The target is a bacterial dTTP/UTP pyrophosphatase.

Target sequence: MNLNRKLILASNSPRRKELLGKLDVAFEVKLKDVPEDFPDSLRREQVAEYLANRKAEAYLDDLQDEIILTADTIVCLDDLVLNKPANNAEAHHMLQLLSGRMHTVFTGVCLLAKEKKVIFHDATQVYFKSLSEVEISYYVEHYRPYDKAGAYGAQEWMGMIAVERIEGSYFNVMGLPVHAVYQQLLMF

Starting minibinder: MALTKKQEKEMVEFLKERGHDFTFDKDGILVPADPNLEPTKESREAAREWYMLNPEILRKRKKQ

Backbone model:
Amino acid sequence: MNLNRKLILASNSPRRKELLGKLDVAFEVKLKDVPEDFPDSLRREQVAEYLANRKAEAYLDDLQDEIILTADTIVCLDDLVLNKPANNAEAHHMLQLLSGRMHTVFTGVCLLAKEKKVIFHDATQVYFKSLSEVEISYYVEHYRPYDKAGAYGAQEWMGMIAVERIEGSYFNVMGLPVHAVYQQLLMF
Amino acid sequence: MALTKKQEKEMVEFLKERGHDFTFDKDGILVPADPNLEPTKESREAAREWYMLNPEILRKRKKQ
């Protein structure tokens, strides 16, 4: 794909960098610290879209011809939003909550240029087996999943032992719905 | 943030009212009061219900 414009991935996520790179598009990485608070009234996909948009808007005054790509990934157990765990105990509790149930992973994405903004999301249902306390403790101790919403990575040991079924994009669960990103870039 | 001691006490009482005798260990992890027991599907569902009533605990992000 040739965009004829500079694409900037505004994310520190190694997984997003890897996933975007596999689309064979050229891009650069740029980072800004952006507040991550959001209104209490937002639910599910609205949270992910809001945060992706807010991240992108921090770059608006810096843009010339570039396209900024931002993303935000959350885990929802019904209406309960699970963010990144603050510590060992919180990671343990999040995995106890996900154990033996379906949860939904939302990634909000924003593509922003000087003249145009596209906001979208993708949703994937993930079905976890029931987890033993030993399995939860092992994963948290050895993998320390504090940088991941819901306290797990689908590509890690926890995903390999716990995920029984996925309905939707696996790559969305990893942090970027590359099929949707690709399509939106073609249409941009 | 970790649960406060007040929140831990509230959660323990909530679970006990629903027939689940739990405590927090020295590392802040919710465990059965009887060390020979494991959490059940029912006790984990009760814990989930408590978080549903206190959704801000797990959804909060760093403020500017």

All the structures and binding effects here were predicted by computation, and none was measured.

In the first round, I29V was predicted to leave the stability of the complex about unchanged. On the binder's second strand, valine rested against the target's Ala89 and His92 just as isoleucine had, so the extra carbon seemed dispensable. The starting sequence remained the working design.

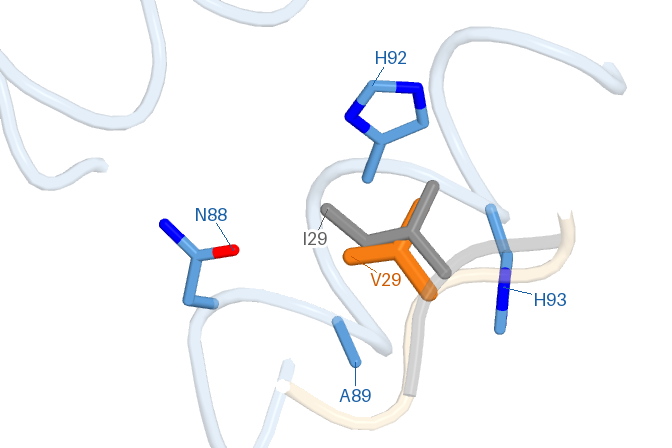
I29V near target Asn88, Ala89, His92 and His93, with the old side chain in gray, the new one in orange and target residues in blue. Each close-up shows one of several predicted models, with close polar atoms joined by dashes; a bond that most other predictions lack is treated as absent in the text.

With R48K+L58F, the computed association was favored over the working design, and both edits were kept. In the binder's third helix, Phe58 retained leucine's contacts with target Leu82, Glu90 and Met94 and its backbone hydrogen bond to Asn83, while also reaching Leu80 and Leu97. In the second helix, Lys48 held on to target Leu77 and the salt bridge with Asp78 but stopped packing against Leu97 and Arg101. A larger ring plausibly filled the greasy patch better, though the pairing left neither edit with sole credit.

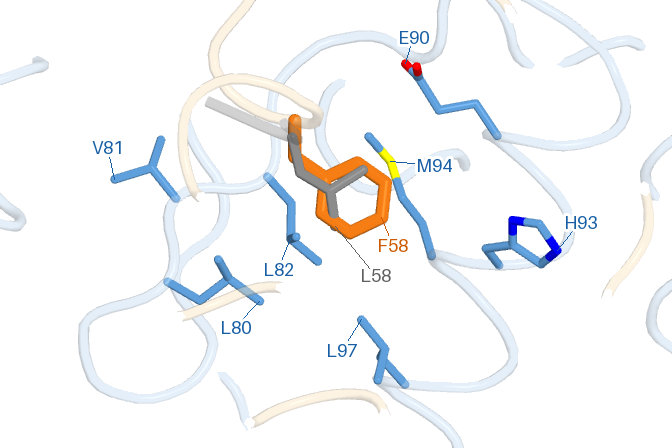
L58F among target Leu80, Leu82, Glu90, His93, Met94 and Leu97.

Modeling suggested that M52F+R59K loosened binding greatly, so the pair was dropped. Lys59 kept the salt bridge to target Asp40 but gave up arginine's packing against Phe38 and Val81 and its hydrogen bond to the Pro39 backbone. Phe52 stayed on target Leu80 and exchanged Asp79 for Leu77 and Arg101, while the binder's Lys48 lost its bridge to Asp78. Either the missing guanidinium group or the bulky new ring could have been responsible.

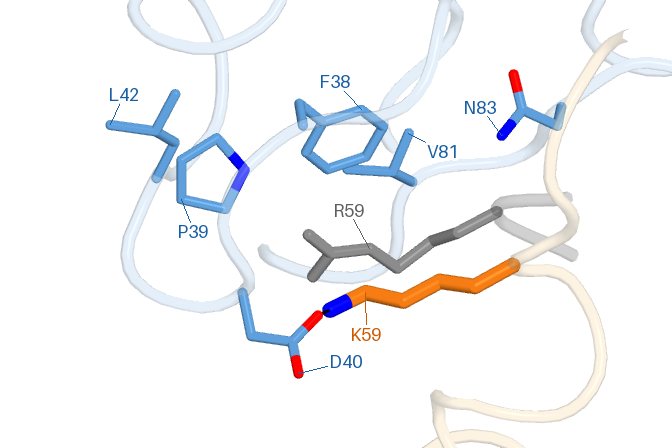
R59K beside target Phe38, Pro39, Asp40, Leu42, Val81 and Asn83.

A47L stabilized the predicted complex and joined the working design. Alanine, in the binder's second helix, had only grazed target Leu97, whereas leucine lay against both Gln96 and Leu97. The longer nonpolar side chain probably covered surface that a methyl group could not reach.

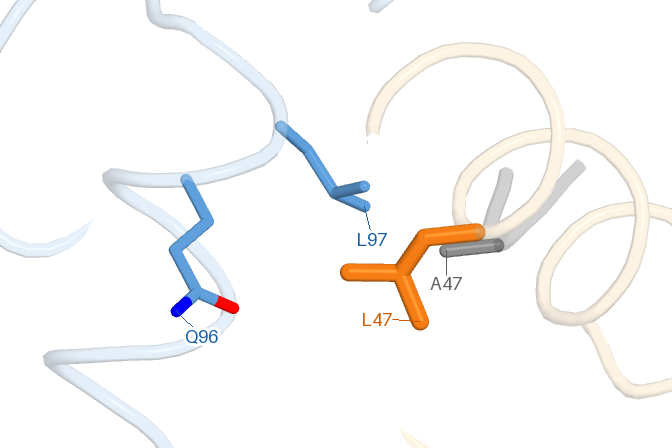
A47L next to target Gln96 and Leu97.

For the binder carrying E38I+R44L, association was predicted to be strongly disfavored, and neither edit was retained. The binder's loop residue Glu38 had touched target Glu133 and hydrogen-bonded to its backbone, while isoleucine found no lasting partner. Leu44 lacked arginine's hydrogen bonds to target Ser99 and the Leu131 backbone, as well as its salt bridge to Glu133. Both edits removed links to the same region, so this round could not apportion the loss.

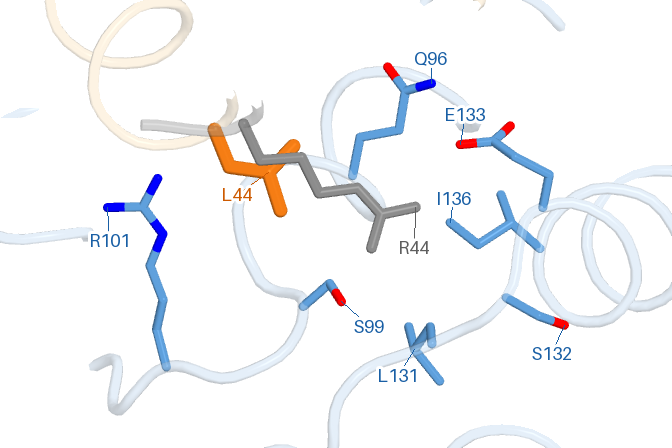
R44L near target Gln96, Ser99, Arg101, Leu131 and Glu133.

The model indicated that E8Q made no real difference to binding, and it was not kept. Neither glutamate nor glutamine at this spot in the binder's first helix made persistent contact with the target.

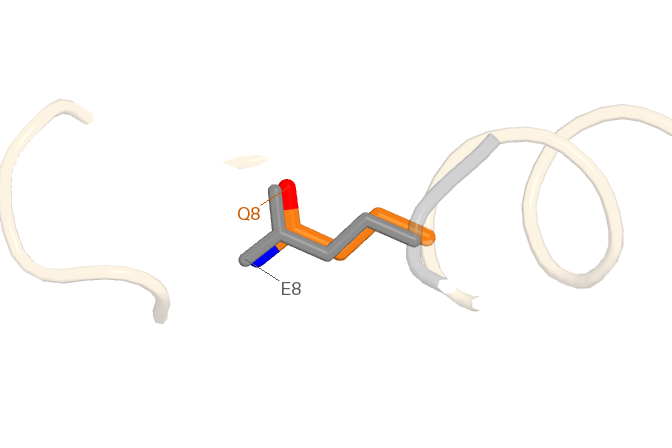
E8Q, with no target residue close enough to be drawn.

R59K+R61Y sharply destabilized the computed complex and was discarded. Lys59 touched target Phe38 and paired with Asp40, but lost the hydrogen bonds to the backbones of Pro39, Asp40 and Leu42. In the binder's tail, Arg61 had formed salt bridges with target Glu36 and Asp72, whereas tyrosine merely leaned on Asp37. Arginine can donate hydrogen bonds in several directions while balancing acidic neighbors, which likely suited both sites. R59K had now appeared in two large predicted losses, though never alone.

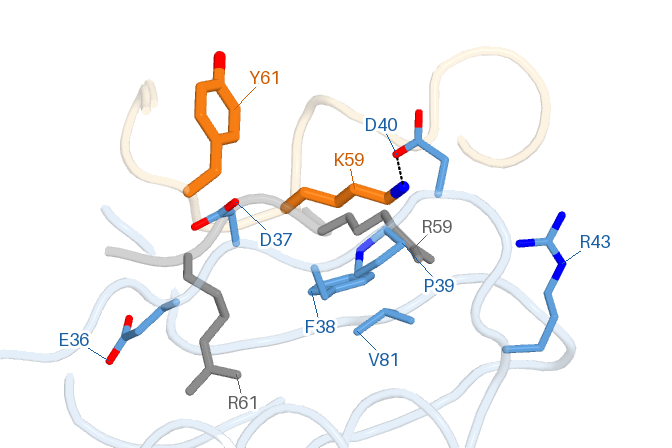
R59K+R61Y near target Glu36, Asp37, Phe38, Pro39, Asp40 and Val81.

With E45M, predicted association was on par with the working design, which stayed as it was. This second-helix position traded a salt bridge to target Arg101 for packing against the same residue. Either the bridge was worth little or the new contact made up for it.

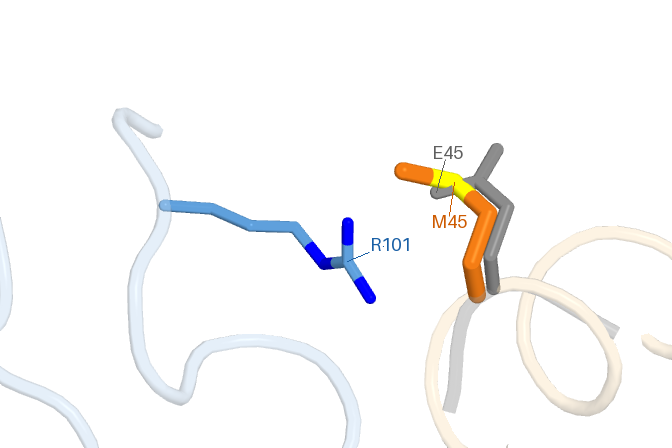
E45M beside target Arg101.

According to the model, K48E loosened binding by a wide margin, and lysine stayed. Lys48 had paired with target Asp78 while sitting close to the positive Arg101. Glutamate reversed that arrangement, pairing with Arg101 but placing a negative charge next to Asp78, and the binder's Glu45 lost its own bridge to Arg101. Since that bridge had proved replaceable, complementing Asp78 looked like the more important job.

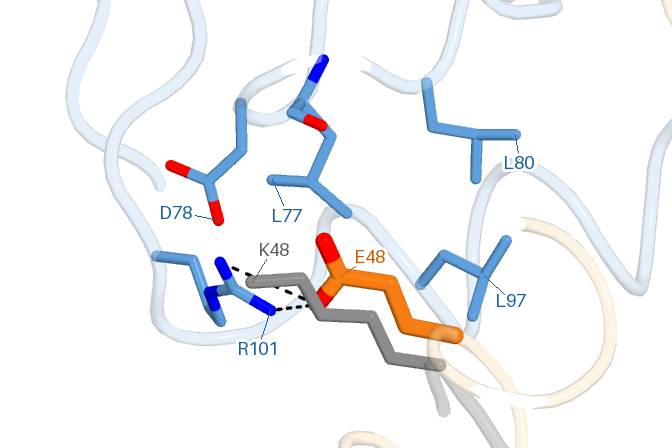
K48E among target Leu77, Asp78, Leu80, Leu97 and Arg101.

F58Y was predicted to destabilize the complex severely and was not adopted. Tyrosine kept most of phenylalanine's contacts, including target Leu82, Met94 and Leu97, but no longer touched His93, and the binder's Tyr51 lost its hydrogen bond to that histidine. The added hydroxyl may have been costly to bury in a largely nonpolar site, or may have disturbed the fit around His93.

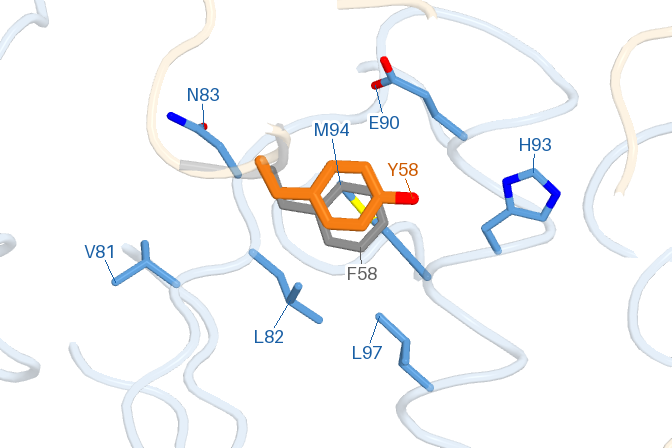
F58Y among target Leu82, Asn83, Glu90, His93, Met94 and Leu97.

For L30A, the modeled association was favored, and the edit entered the working design. This binder strand residue kept its backbone hydrogen bond to target His93 but lost its side-chain packing there. Target Leu97 also gained contact with the binder's Lys48 and lost it with Phe58. Relief of crowding was one possibility, but the contacts did not really explain the gain.

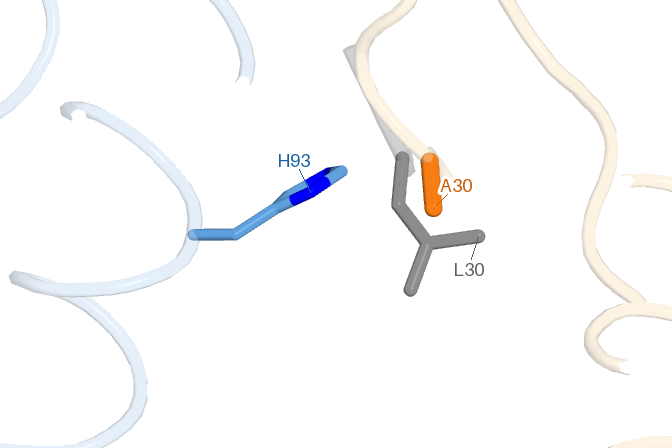
L30A next to target His93.

The modeled complex suggested that L47E weakened binding considerably, so leucine remained. Glutamate left target Leu97 and only brushed Gln96, while the binder's Glu38 and Pro39 stopped packing against target Glu133. Together with the earlier alanine comparison, this pointed to a need for nonpolar bulk at position 47.

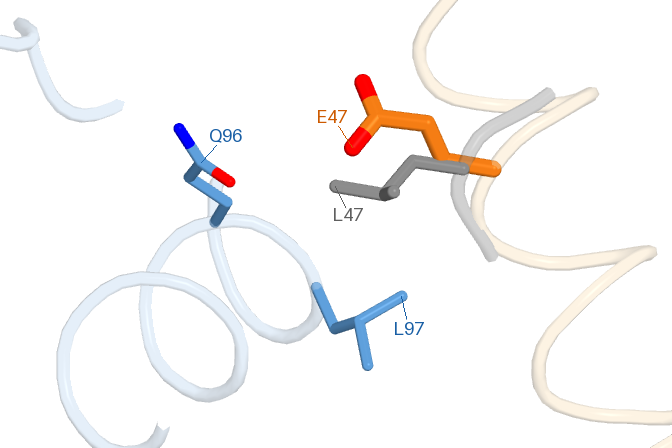
L47E beside target Gln96 and Leu97.

Q64M left the predicted stability essentially unchanged and was not carried forward. The binder's last residue went from skimming target Val34 to lying along Asp33, Val34 and Pro35, and binder Lys62 gained a backbone hydrogen bond with target Glu36. Pinning down a flexible chain end may have cost as much as those contacts returned.

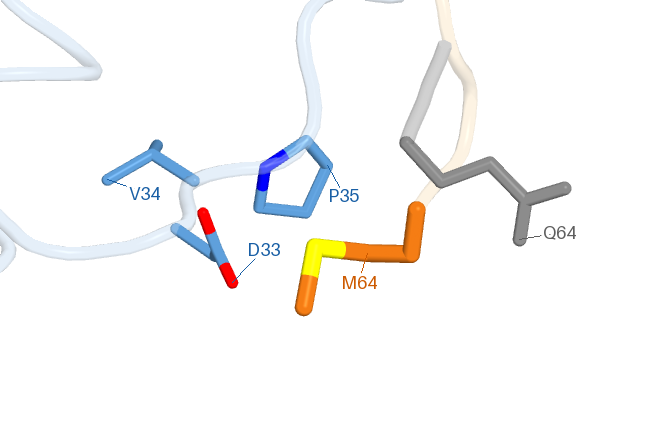
Q64M along target Asp33, Val34 and Pro35.

With R44Q+K62R, the computed association was heavily disfavored, and both edits were dropped. Gln44 lost arginine's links to target Gln96, Ser99, Leu131 and Glu133, showing only a backbone hydrogen bond to Arg101, and binder Leu47 slipped off Gln96. Arg62 touched target Ala86 just as lysine had. The visible changes centered on position 44, but an effect of K62R could not be excluded.

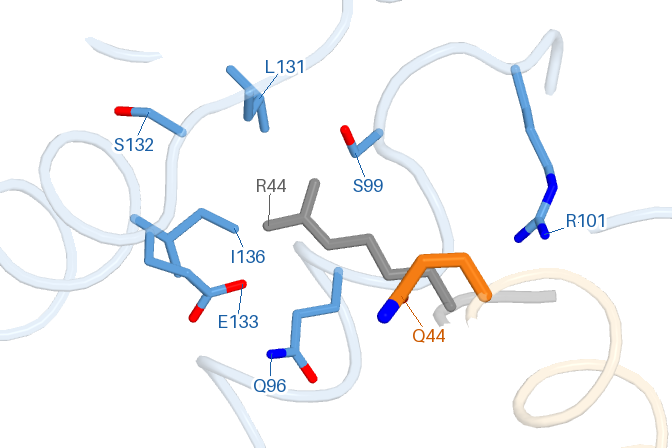
R44Q near target Gln96, Ser99, Arg101, Leu131 and Glu133.

Modeling suggested that R44L on its own left binding about the same, and the working design kept arginine. Leucine gave up the polar links to target Ser99, Leu131 and Glu133 but still packed against Gln96, while binder Ala30 gained a backbone hydrogen bond to Gln96. Arginine's polar network was therefore replaceable here. Contact with Gln96, absent in both paired variants at position 44, might have mattered more. The result also cast suspicion on E38I, alone or in combination, although that earlier design had still carried Leu30.

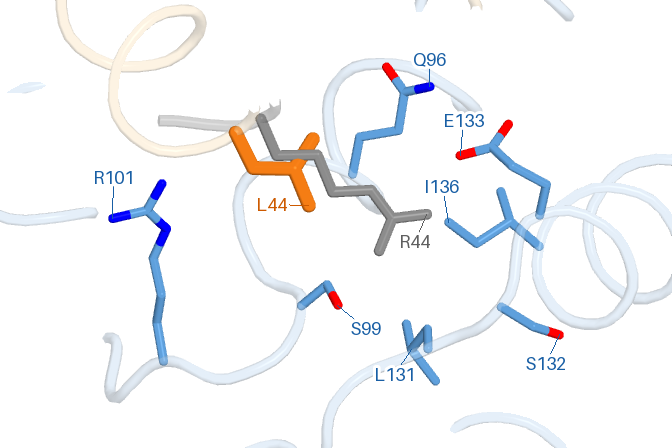
R44L near target Gln96, Ser99, Arg101, Leu131 and Glu133.

A2R destabilized the predicted complex and was set aside. Near the binder's N-terminus, alanine and arginine both made only glancing contact with target Asn87. Elsewhere, binder Arg59 lost hydrogen bonds to the backbones of target Pro39 and Asp40, but nothing at the edited site accounted for that.

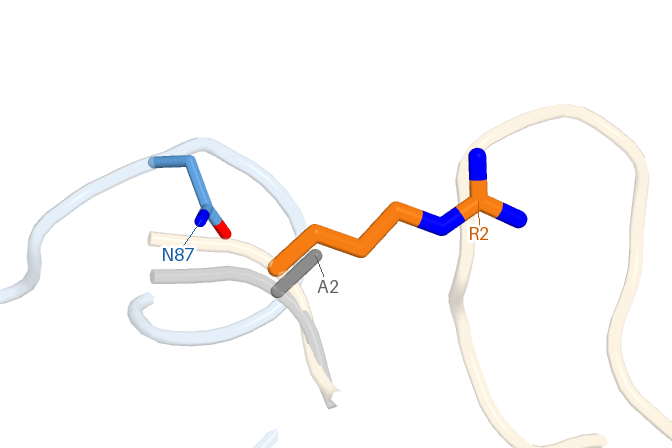
A2R near target Asn87.

The best design overall carried L30A+A47L+R48K+L58F. It was predicted to bind far better than the starting sequence, with a confidently modeled interface.

Final design: MALTKKQEKEMVEFLKERGHDFTFDKDGIAVPADPNLEPTKESREALKEWYMLNPEIFRKRKKQ

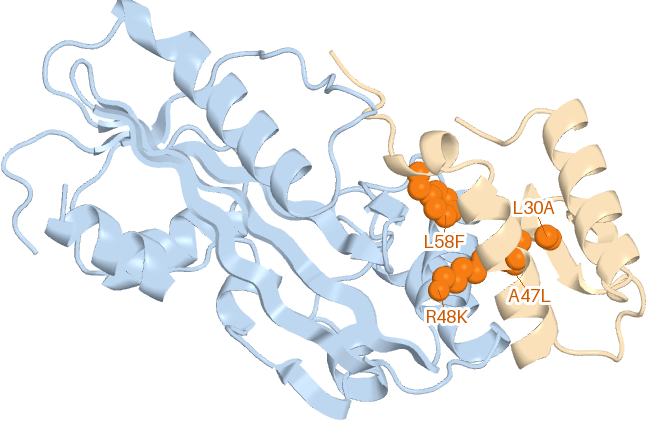
The whole final complex, with the target in pale blue, the binder in pale orange and side chains that differ from the start as orange spheres.

For this target, the predictions favor nonpolar side chains against the surface around its Leu82, Met94 and Leu97: leucine at binder position 47 and phenylalanine at 58, with Tyr51 hydrogen-bonding to target His93 nearby. They favor a positive residue at 48 facing target Asp78, and alanine over leucine at 30, where the backbone supplies the hydrogen bond. Arginines at 59 and 61 appear worth keeping for the target's Glu36 to Leu42 loop and Asp72, as does binder Glu38 beside target Glu133, although that evidence came from paired edits.

Binder positions 8, 29, 44, 45 and 64 tolerated the single substitutions tried, without a predicted gain. The models argue against glutamate at 47 or 48, tyrosine at 58 and arginine at 2, and suggest caution with lysine at 59 or glutamine at 44.